The target was an mRNA interferase toxin of the RelE/StbE family, from a type II toxin-antitoxin system. The site comprised its N-terminal strand and a neighboring helical surface, and the binder was an antibody Fv, numbered sequentially along each chain.

Target sequence: MQIIFSEEFKKDFKKIKDKPTRIRVINHLKKLEQLLESGKPLQYNLKGHRSIRVPPFRIIYRIEQDKIIINCFDHRKDVYS

Starting design: VH: QVQLVQSGAEVKKPGSSVKVSCKASGGLFIFDSISWVRQAPGQGLEWMGWILPGGGKTNYAQKFQGRVIITADESSNTAYMELNSLKSEDTAVYYCAKRPFFIYYSSSSSPPLDLYIWGQGTMVTVSS VL: DIVLTQTPLSLPVSLGDQASISCRSSQSLLNSNGNTLLHWYLQKPGQSPKLLIYKVSNRASGVPDRFSGSGSGTDFTLKISRVEAEDLGVYFCSQSTDFGTTTFGAGTKLELK

Folding the sequences together gives this model.
């Protein structure tokens, strides 16, 4: 299984100038990766998207076959510092 | 194809500092880590630390903590390693090397997980 | 901290021989996720190191199938089924953590008798 970062996600991540916030995002994505490495079942046939909470925003992702697509941030007002 | 191209050889005096650059020709992906590894003449490999350019997160080997500073510039796709208070035993070839920071697995076709691309090395000689 | 001990430090061979290199870790390399982040590198004379094997037994792209890795816990082995001239050089085992903290073994020089 691969983690894929969308161009929209990369663009949004670069807008985050606060280094502690960037590190929190990185740490949450690492936890998602660790769940994949543990061999725990993922719902490969789910439609729609899932989210990871990283206050003040959420990271949207989806599962396609053997890939996890990190798609975008849930854009709330004032999420960018 | 991604290549890591390092700055040229340097000759330094004890007590001085050196700053070696490492430019990624295919760009620094914000979630690829860059490690620095050195090799004294006739010796083995010694990991010094890494940087994750996306967050500026660093991790240093205990031996180099306080003497090494690793940085990255996203706009120029370049990582840097600065080693301070140089001694003759710091004479070595300094390599940068790249690995994906994020990896996952559920299949036999997994990508490489460790230092899969290396720079050409930078010789740093410390002598009086 | 983790210490990796390679044996032998020098391995003289004839071309066509089978070669076997051992890497022993001071503590188990099995992480909490069930992964064992033990890797092997080859450094040919005058060259940068090149990744051969990652996660114990996975060959990197372009690495011939005469290279194989095995082991678990603290004991790991790299085998070359039929040594060729291009295989000569220094072999390093390495371990990394999930966040990339890395340790190398001292190296094993594979050289002609």

The site mixed hydrophobic residues (Ile3, Phe5, Phe9, Phe13, Ile23, Ile26, Leu29) with charged ones (Lys14, Arg22, Lys30, Glu33, Glu37). At the start, CDR-H1 covered the target's phenylalanines, CDR-H2 met Arg22 and Ile26, CDR-H3 spanned the strand and the helix bearing Lys30, and the light chain lay by Lys30 and Glu37. All structures here were computed, and every binding outcome was judged from those models rather than measured.

## Candidate 1

The predicted binding outlook for heavy-chain K57Q was positive. In CDR-H2, Lys57 had only grazed the target's Asn27, whereas glutamine packed against Ile23. A neutral side chain may have settled more easily on this lysine- and arginine-rich helix. The mutation was carried forward.

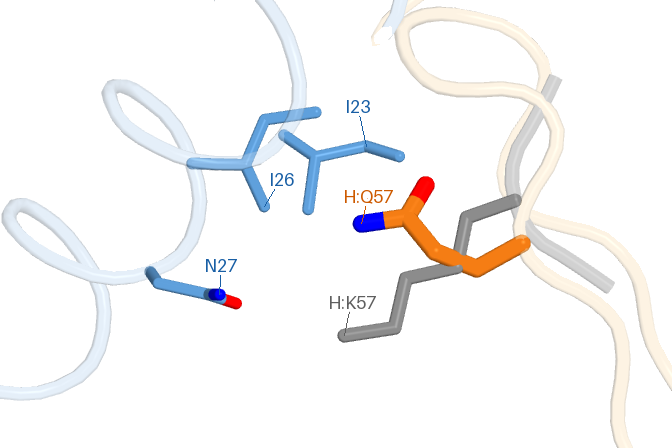
Heavy-chain K57Q near the target's Ile23, Ile26 and Asn27, with the old side chain gray, the new one orange and target residues blue. Only one of the repeated predictions is pictured each time, with dashes for its possible hydrogen bonds; the text counts only contacts that most of the models share.

## Candidate 2

When heavy-chain F101W was made, predicted binding fell sharply. Phe101, in CDR-H3, had rested on the target's Ile26 and Lys30, with a backbone hydrogen bond to the latter. The variant could not be placed reliably; the larger ring may have been awkward to accommodate in this design.

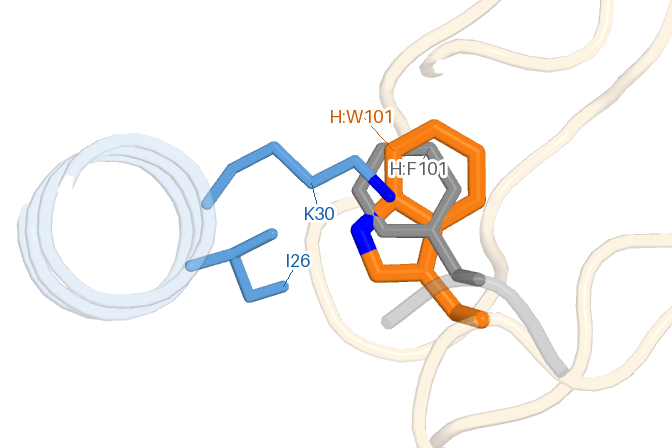
Heavy-chain F101W beside the target's Ile26 and Lys30.

## Candidate 3

Heavy-chain F102R was modeled next, and it appeared to impair binding severely. Phe102 had lain among the target's Phe5, Ile26, Leu29 and Lys30, and no dependable complex emerged with arginine. A positive charge was probably ill suited to this largely nonpolar hollow.

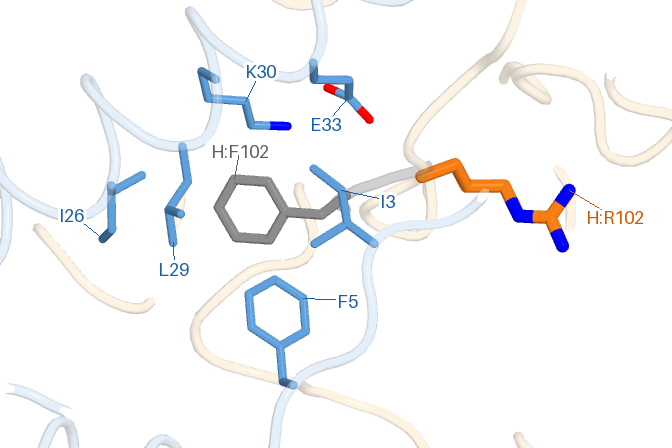
Heavy-chain F102R among the target's Phe5, Ile26, Leu29 and Lys30.

## Candidate 4

With heavy-chain Y105G + light-chain D98P in place, predicted engagement was far worse than for the best design so far. Tyr105 had hydrogen-bonded to the target's Met1, backbone to backbone. Asp98, in CDR-L3, had made a backbone hydrogen bond to Lys30 while lying near the like-charged Glu37. No trustworthy arrangement was found. Glycine loosens a loop and proline constrains one, so either could have been responsible.

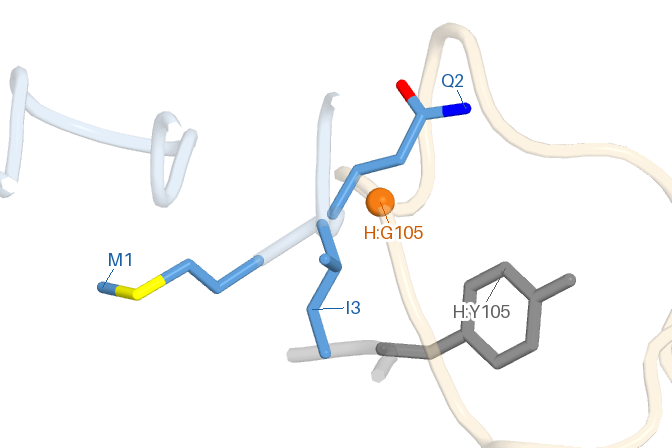
Heavy-chain Y105G, laid onto the earlier design's pose, by the target's Met1, Gln2 and Ile3.

## Candidate 5

The binder with heavy-chain L52M was a weaker predicted hit than the best design so far. Both side chains at this CDR-H2 position touched the target's Ile26, but heavy-chain Leu28 lost contact with Lys10. An unfavorable approach of light-chain Asp98 to Glu37 also disappeared, so the contacts did not clearly explain the decline.

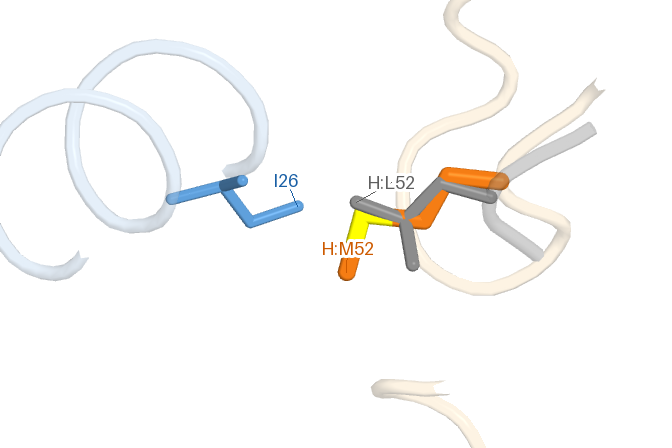
Heavy-chain L52M against the target's Ile26.

## Candidate 6

Predicted affinity after heavy-chain I103N stood above that of the best design so far. Ile103 had offered only a backbone hydrogen bond to the target's Glu33. Asparagine kept it, hydrogen-bonded to the backbone of Met1, packed against Gln2 and paired its own backbone with that of Ile3. Light-chain Asp98 also no longer crowded Glu37. A small amide seemed well matched to the strand's exposed polar edge, and it joined K57Q in later candidates.

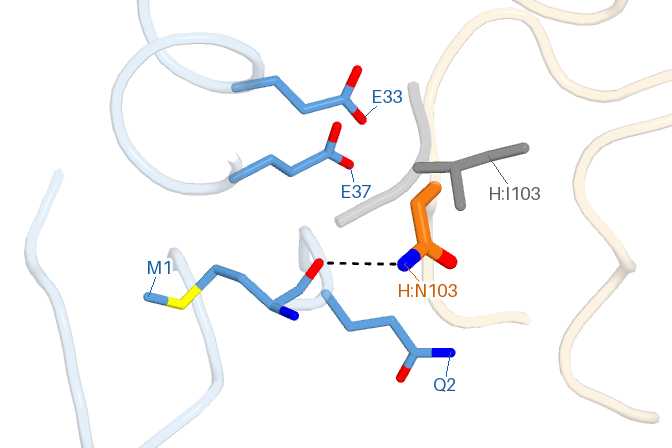
Heavy-chain I103N near the target's Met1, Gln2, Glu33 and Glu37.

## Candidate 7

For light-chain F99Q, the computed binding outlook was neutral. Phe99 had merely brushed the target's Lys30, and glutamine made no lasting contact, while heavy-chain Tyr105 gained one with Ile4. This CDR-L3 side chain seemed to contribute little, and the mutation was not kept.

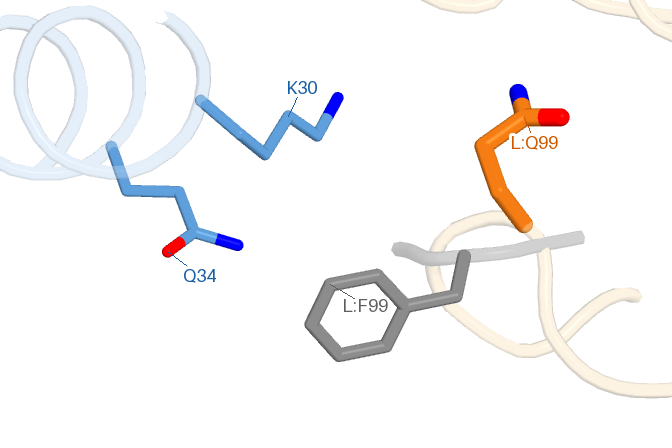
Light-chain F99Q near the target's Lys30 and Gln34.

## Candidate 8

On making heavy-chain F31W, predicted binding stayed about the same. Tryptophan in CDR-H1 still covered the target's Phe5, Phe9 and Phe13, but not Ile26. Heavy-chain Leu28 and Tyr104 lost contact with Phe5 and Ile3, respectively. The aromatic cluster apparently accepted either ring, and Phe31 remained.

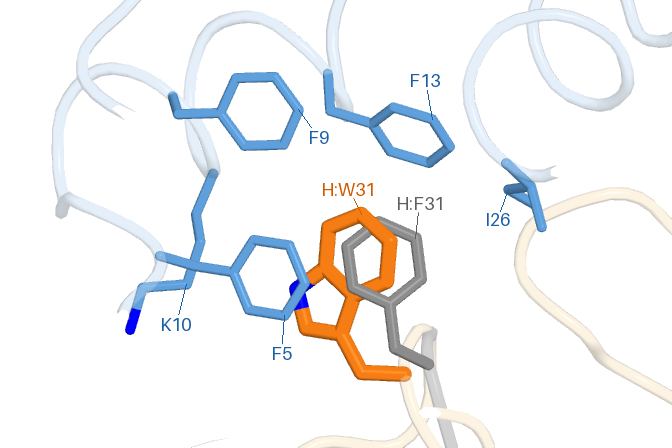
Heavy-chain F31W among the target's Phe5, Phe9, Phe13 and Ile26.

## Candidate 9

The model of heavy-chain Q57M + N103I indicated greatly impaired binding. Met57 reached the target's Ile26 as well as Ile23, and the light chain gained contacts with Lys30 and Glu37. However, Ile103 gave up the links to Met1, Gln2 and Ile3, and heavy-chain Phe102 slipped off Ile3 and Ile26. Undoing I103N plausibly contributed, although methionine's share could not be separated.

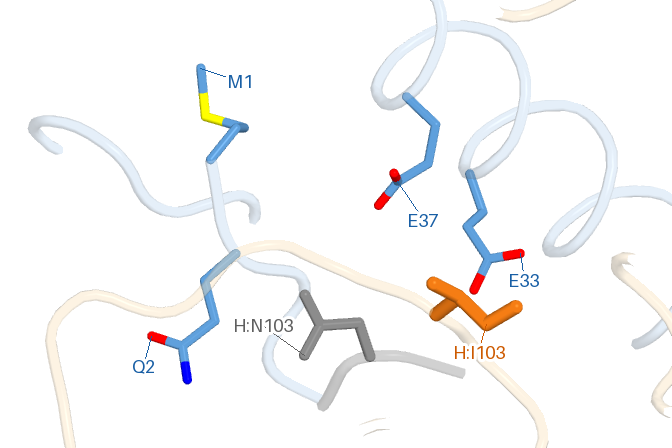
Heavy-chain N103I near the target's Met1, Gln2, Glu33 and Glu37.

## Candidate 10

With heavy-chain G54Q, the target was predicted to be engaged less well than by the best design so far. The backbone hydrogen bond to the target's Arg22 survived, and the new side chain added nothing. Elsewhere, heavy-chain Ile30 and Phe31 gained packing while Leu28, Phe102 and Asn103 lost some. Glycine may have better suited the shape of this CDR-H2 loop.

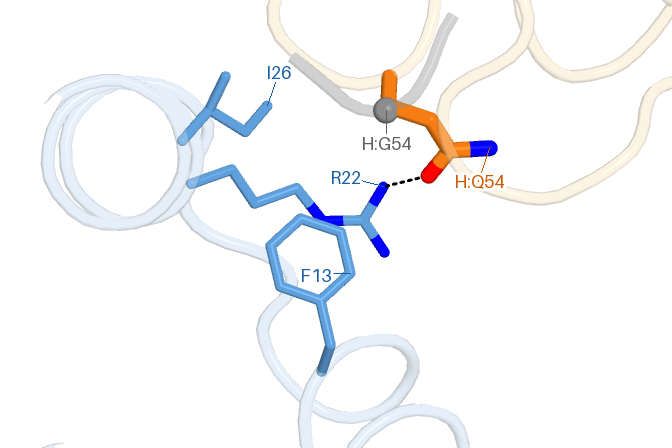
Heavy-chain G54Q near the target's Phe13, Arg22 and Ile26.

## Candidate 11

The binder carrying heavy-chain Y105D was, by prediction, comparable to the best design so far. Tyr105 had paired its backbone with the target's Ile3, whereas aspartate only skimmed Gln2, and the two preceding binder residues lost some packing on the strand. The contacts did not explain why this cost so little. Tyrosine was retained.

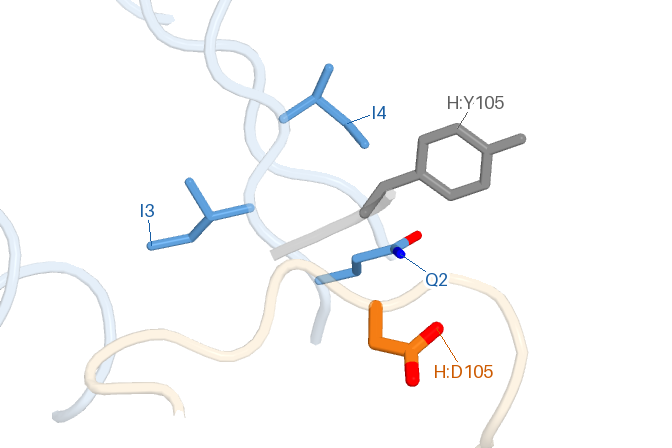
Heavy-chain Y105D alongside the target's Gln2, Ile3 and Ile4.

## Candidate 12

After heavy-chain N103H, computed affinity stood below that of the best design so far. Histidine kept only the backbone hydrogen bond to the target's Glu33, losing Met1, Gln2 and Ile3, and heavy-chain Tyr105 also lost its bond to Ile3. Polarity alone seemed insufficient: like isoleucine, histidine lacked asparagine's compact amide.

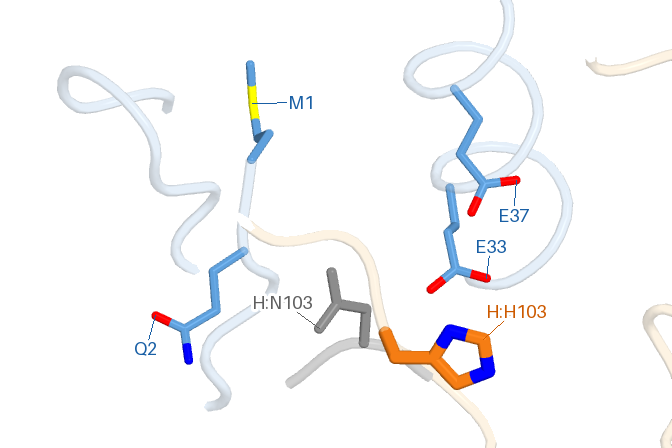
Heavy-chain N103H near the target's Met1, Gln2, Glu33 and Glu37.

## Candidate 13

Heavy-chain F102L + Y105I had a negative binding outlook in the model. Leu102 held the target's Ile3, Leu29 and Lys30 but no longer reached Phe5, Ile26 or Glu33, and heavy-chain Leu52 also left Ile26. Ile105 preserved the backbone bond to Ile3 and added packing on Gln2, Ile4 and Lys67. An underfilled hollow was the likelier cause, though neither mutation was tested alone.

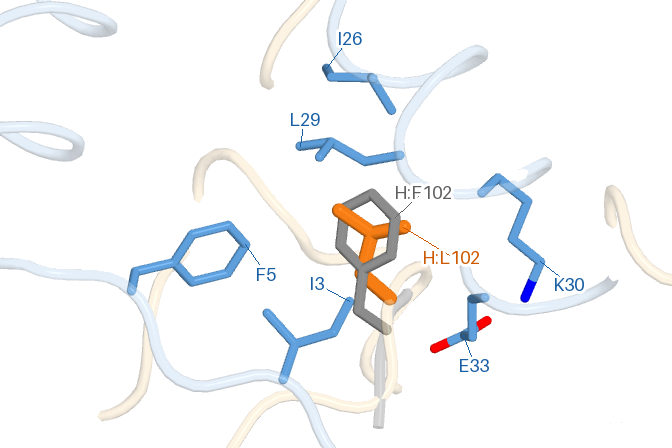
Heavy-chain F102L among the target's Ile3, Phe5, Ile26, Leu29, Lys30 and Glu33.

## Candidate 14

Making heavy-chain F102Y sent predicted binding steeply down. Phe102 had contacted the target's Ile3, Phe5, Ile26, Leu29, Lys30 and Glu33, yet one added hydroxyl left no credible complex. The hollow may have lacked room or a hydrogen-bonding partner for it.

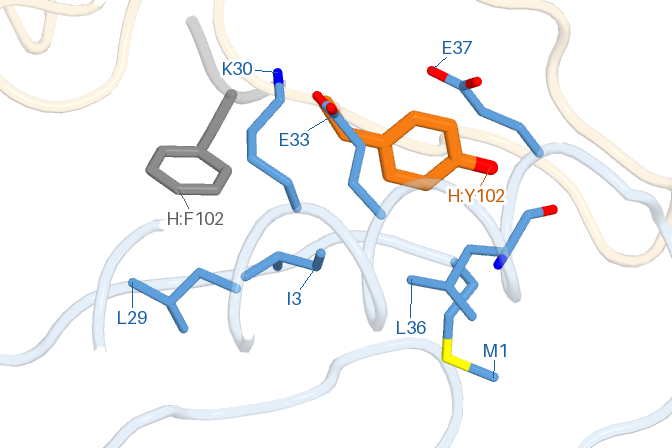
Heavy-chain F102Y near the target's Ile3, Leu29, Lys30, Glu33 and Leu36.

## Candidate 15

As modeled, heavy-chain F102A + N103I appeared to weaken binding drastically, and the binder could not be positioned with confidence. The pair removed both the ring between the target's strand and helix and the amide by Met1. Each loss probably mattered, in unknown proportion.

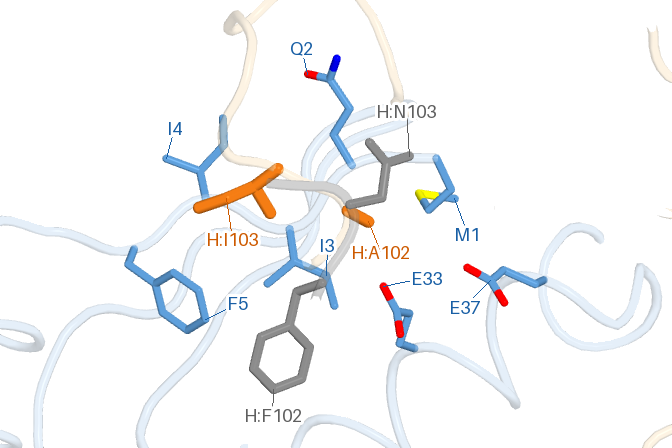
Heavy-chain F102A + N103I by the target's Met1, Gln2, Ile3, Phe5 and Glu33.

## Candidate 16

With heavy-chain F101W + Y104I, modeled engagement was worse than for the best design so far. Trp101 retained the target's Ile26 and the backbone bond to Lys30, but lost packing on that lysine. Ile104 touched Phe5 without reaching Ile3 as tyrosine had, and heavy-chain Asn103 left Gln2. Tryptophan could therefore be accommodated in this setting, and the decline could not be assigned to one mutation.

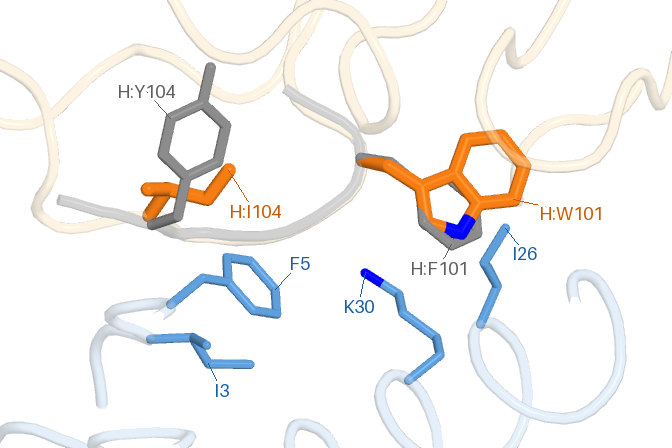
Heavy-chain F101W + Y104I by the target's Ile3, Phe5, Ile26 and Lys30.

## Candidate 17

The binder with heavy-chain I30D + P100R was a stronger predicted hit than the best design so far. Asp30, in CDR-H1, kept isoleucine's contact with the target's Phe13 and added a salt bridge to Lys14. Arg100 only grazed Gln2, where proline had made no persistent contact. Light-chain Asp98 gained a salt bridge to Lys30, while heavy-chain Phe31 left Ile26 and Asn103 left Gln2. Charge pairing offered a plausible explanation, but replacing proline may also have reshaped CDR-H3. Both mutations were carried forward.

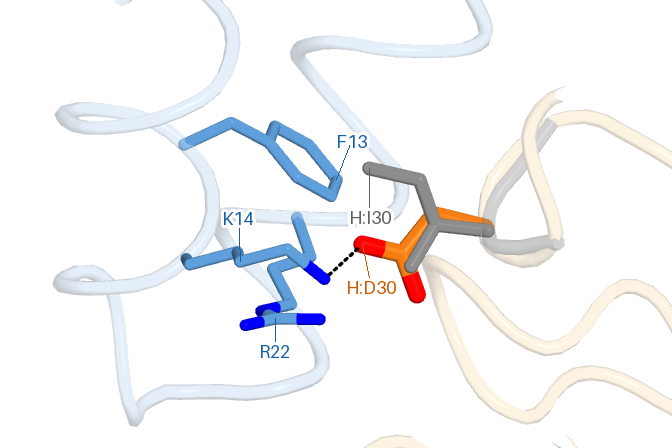
Heavy-chain I30D near the target's Phe13, Lys14 and Arg22.

## Candidate 18

Expected affinity after heavy-chain F102G + light-chain S32N stood far below that of the best design so far. No reliable complex was obtained. Ser32, in CDR-L1, had made no stable contact with the target, whereas glycine removed the whole ring of Phe102, making that the more probable cause.

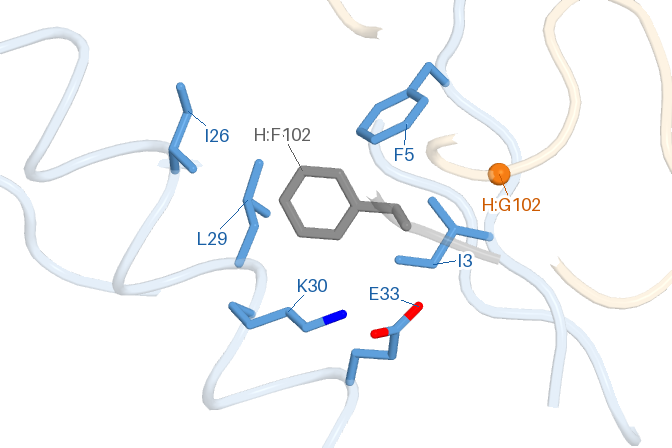
Heavy-chain F102G, laid onto the earlier design's pose, among the target's Ile3, Phe5, Ile26 and Leu29.

## What the predictions favored

Candidate 17 was the best overall, combining heavy-chain I30D + K57Q + P100R + I103N. Its predicted binding was far better than that of the starting design, with moderate confidence in the modeled interface.

Final design: VH: QVQLVQSGAEVKKPGSSVKVSCKASGGLFDFDSISWVRQAPGQGLEWMGWILPGGGQTNYAQKFQGRVIITADESSNTAYMELNSLKSEDTAVYYCAKRRFFNYYSSSSSPPLDLYIWGQGTMVTVSS VL: DIVLTQTPLSLPVSLGDQASISCRSSQSLLNSNGNTLLHWYLQKPGQSPKLLIYKVSNRASGVPDRFSGSGSGTDFTLKISRVEAEDLGVYFCSQSTDFGTTTFGAGTKLELK

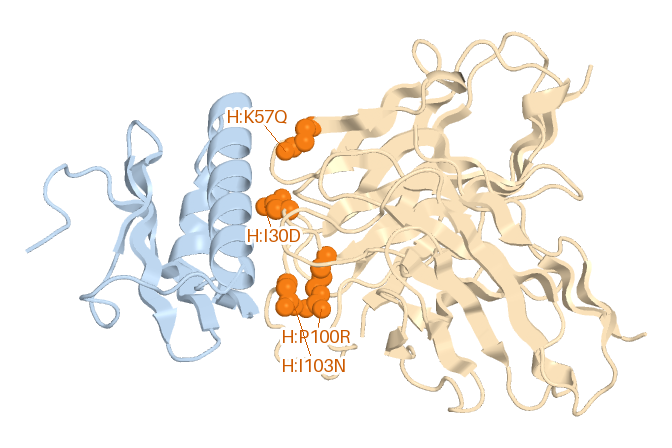
The whole final complex, with the target pale blue, the binder pale orange and side chains that differ from the start as orange spheres.

The predictions favored a hydrophobic center built on heavy-chain Phe102, between the target's Ile3, Phe5, Ile26 and Leu29. Heavy-chain Phe101 and Leu52 covered Ile26, Tyr104 met Phe5, and position 31 accepted either phenylalanine or tryptophan against the target's aromatic cluster.

Around that center, they favored well-fitted polar groups: heavy-chain Asn103 along the target's N-terminal backbone, neutral Gln57 by Ile23, and Gly54 by Arg22. The best model also paired acids with the target's basic residues: heavy-chain Asp30 (introduced with Arg100) with Lys14, heavy-chain Glu74 with Arg22, and light-chain Asp98 with Lys30. Light-chain Asn33 and Asn35 hydrogen-bonded to Glu37. Heavy-chain position 105 and light-chain position 99 showed some tolerance.

Above all, the predictions argued against replacing heavy-chain Phe102, since every candidate with a charged, hydroxylated or smaller residue there fared worse. They also disfavored isoleucine or histidine at heavy-chain position 103, tryptophan at 101, methionine at 52 and glutamine at 54.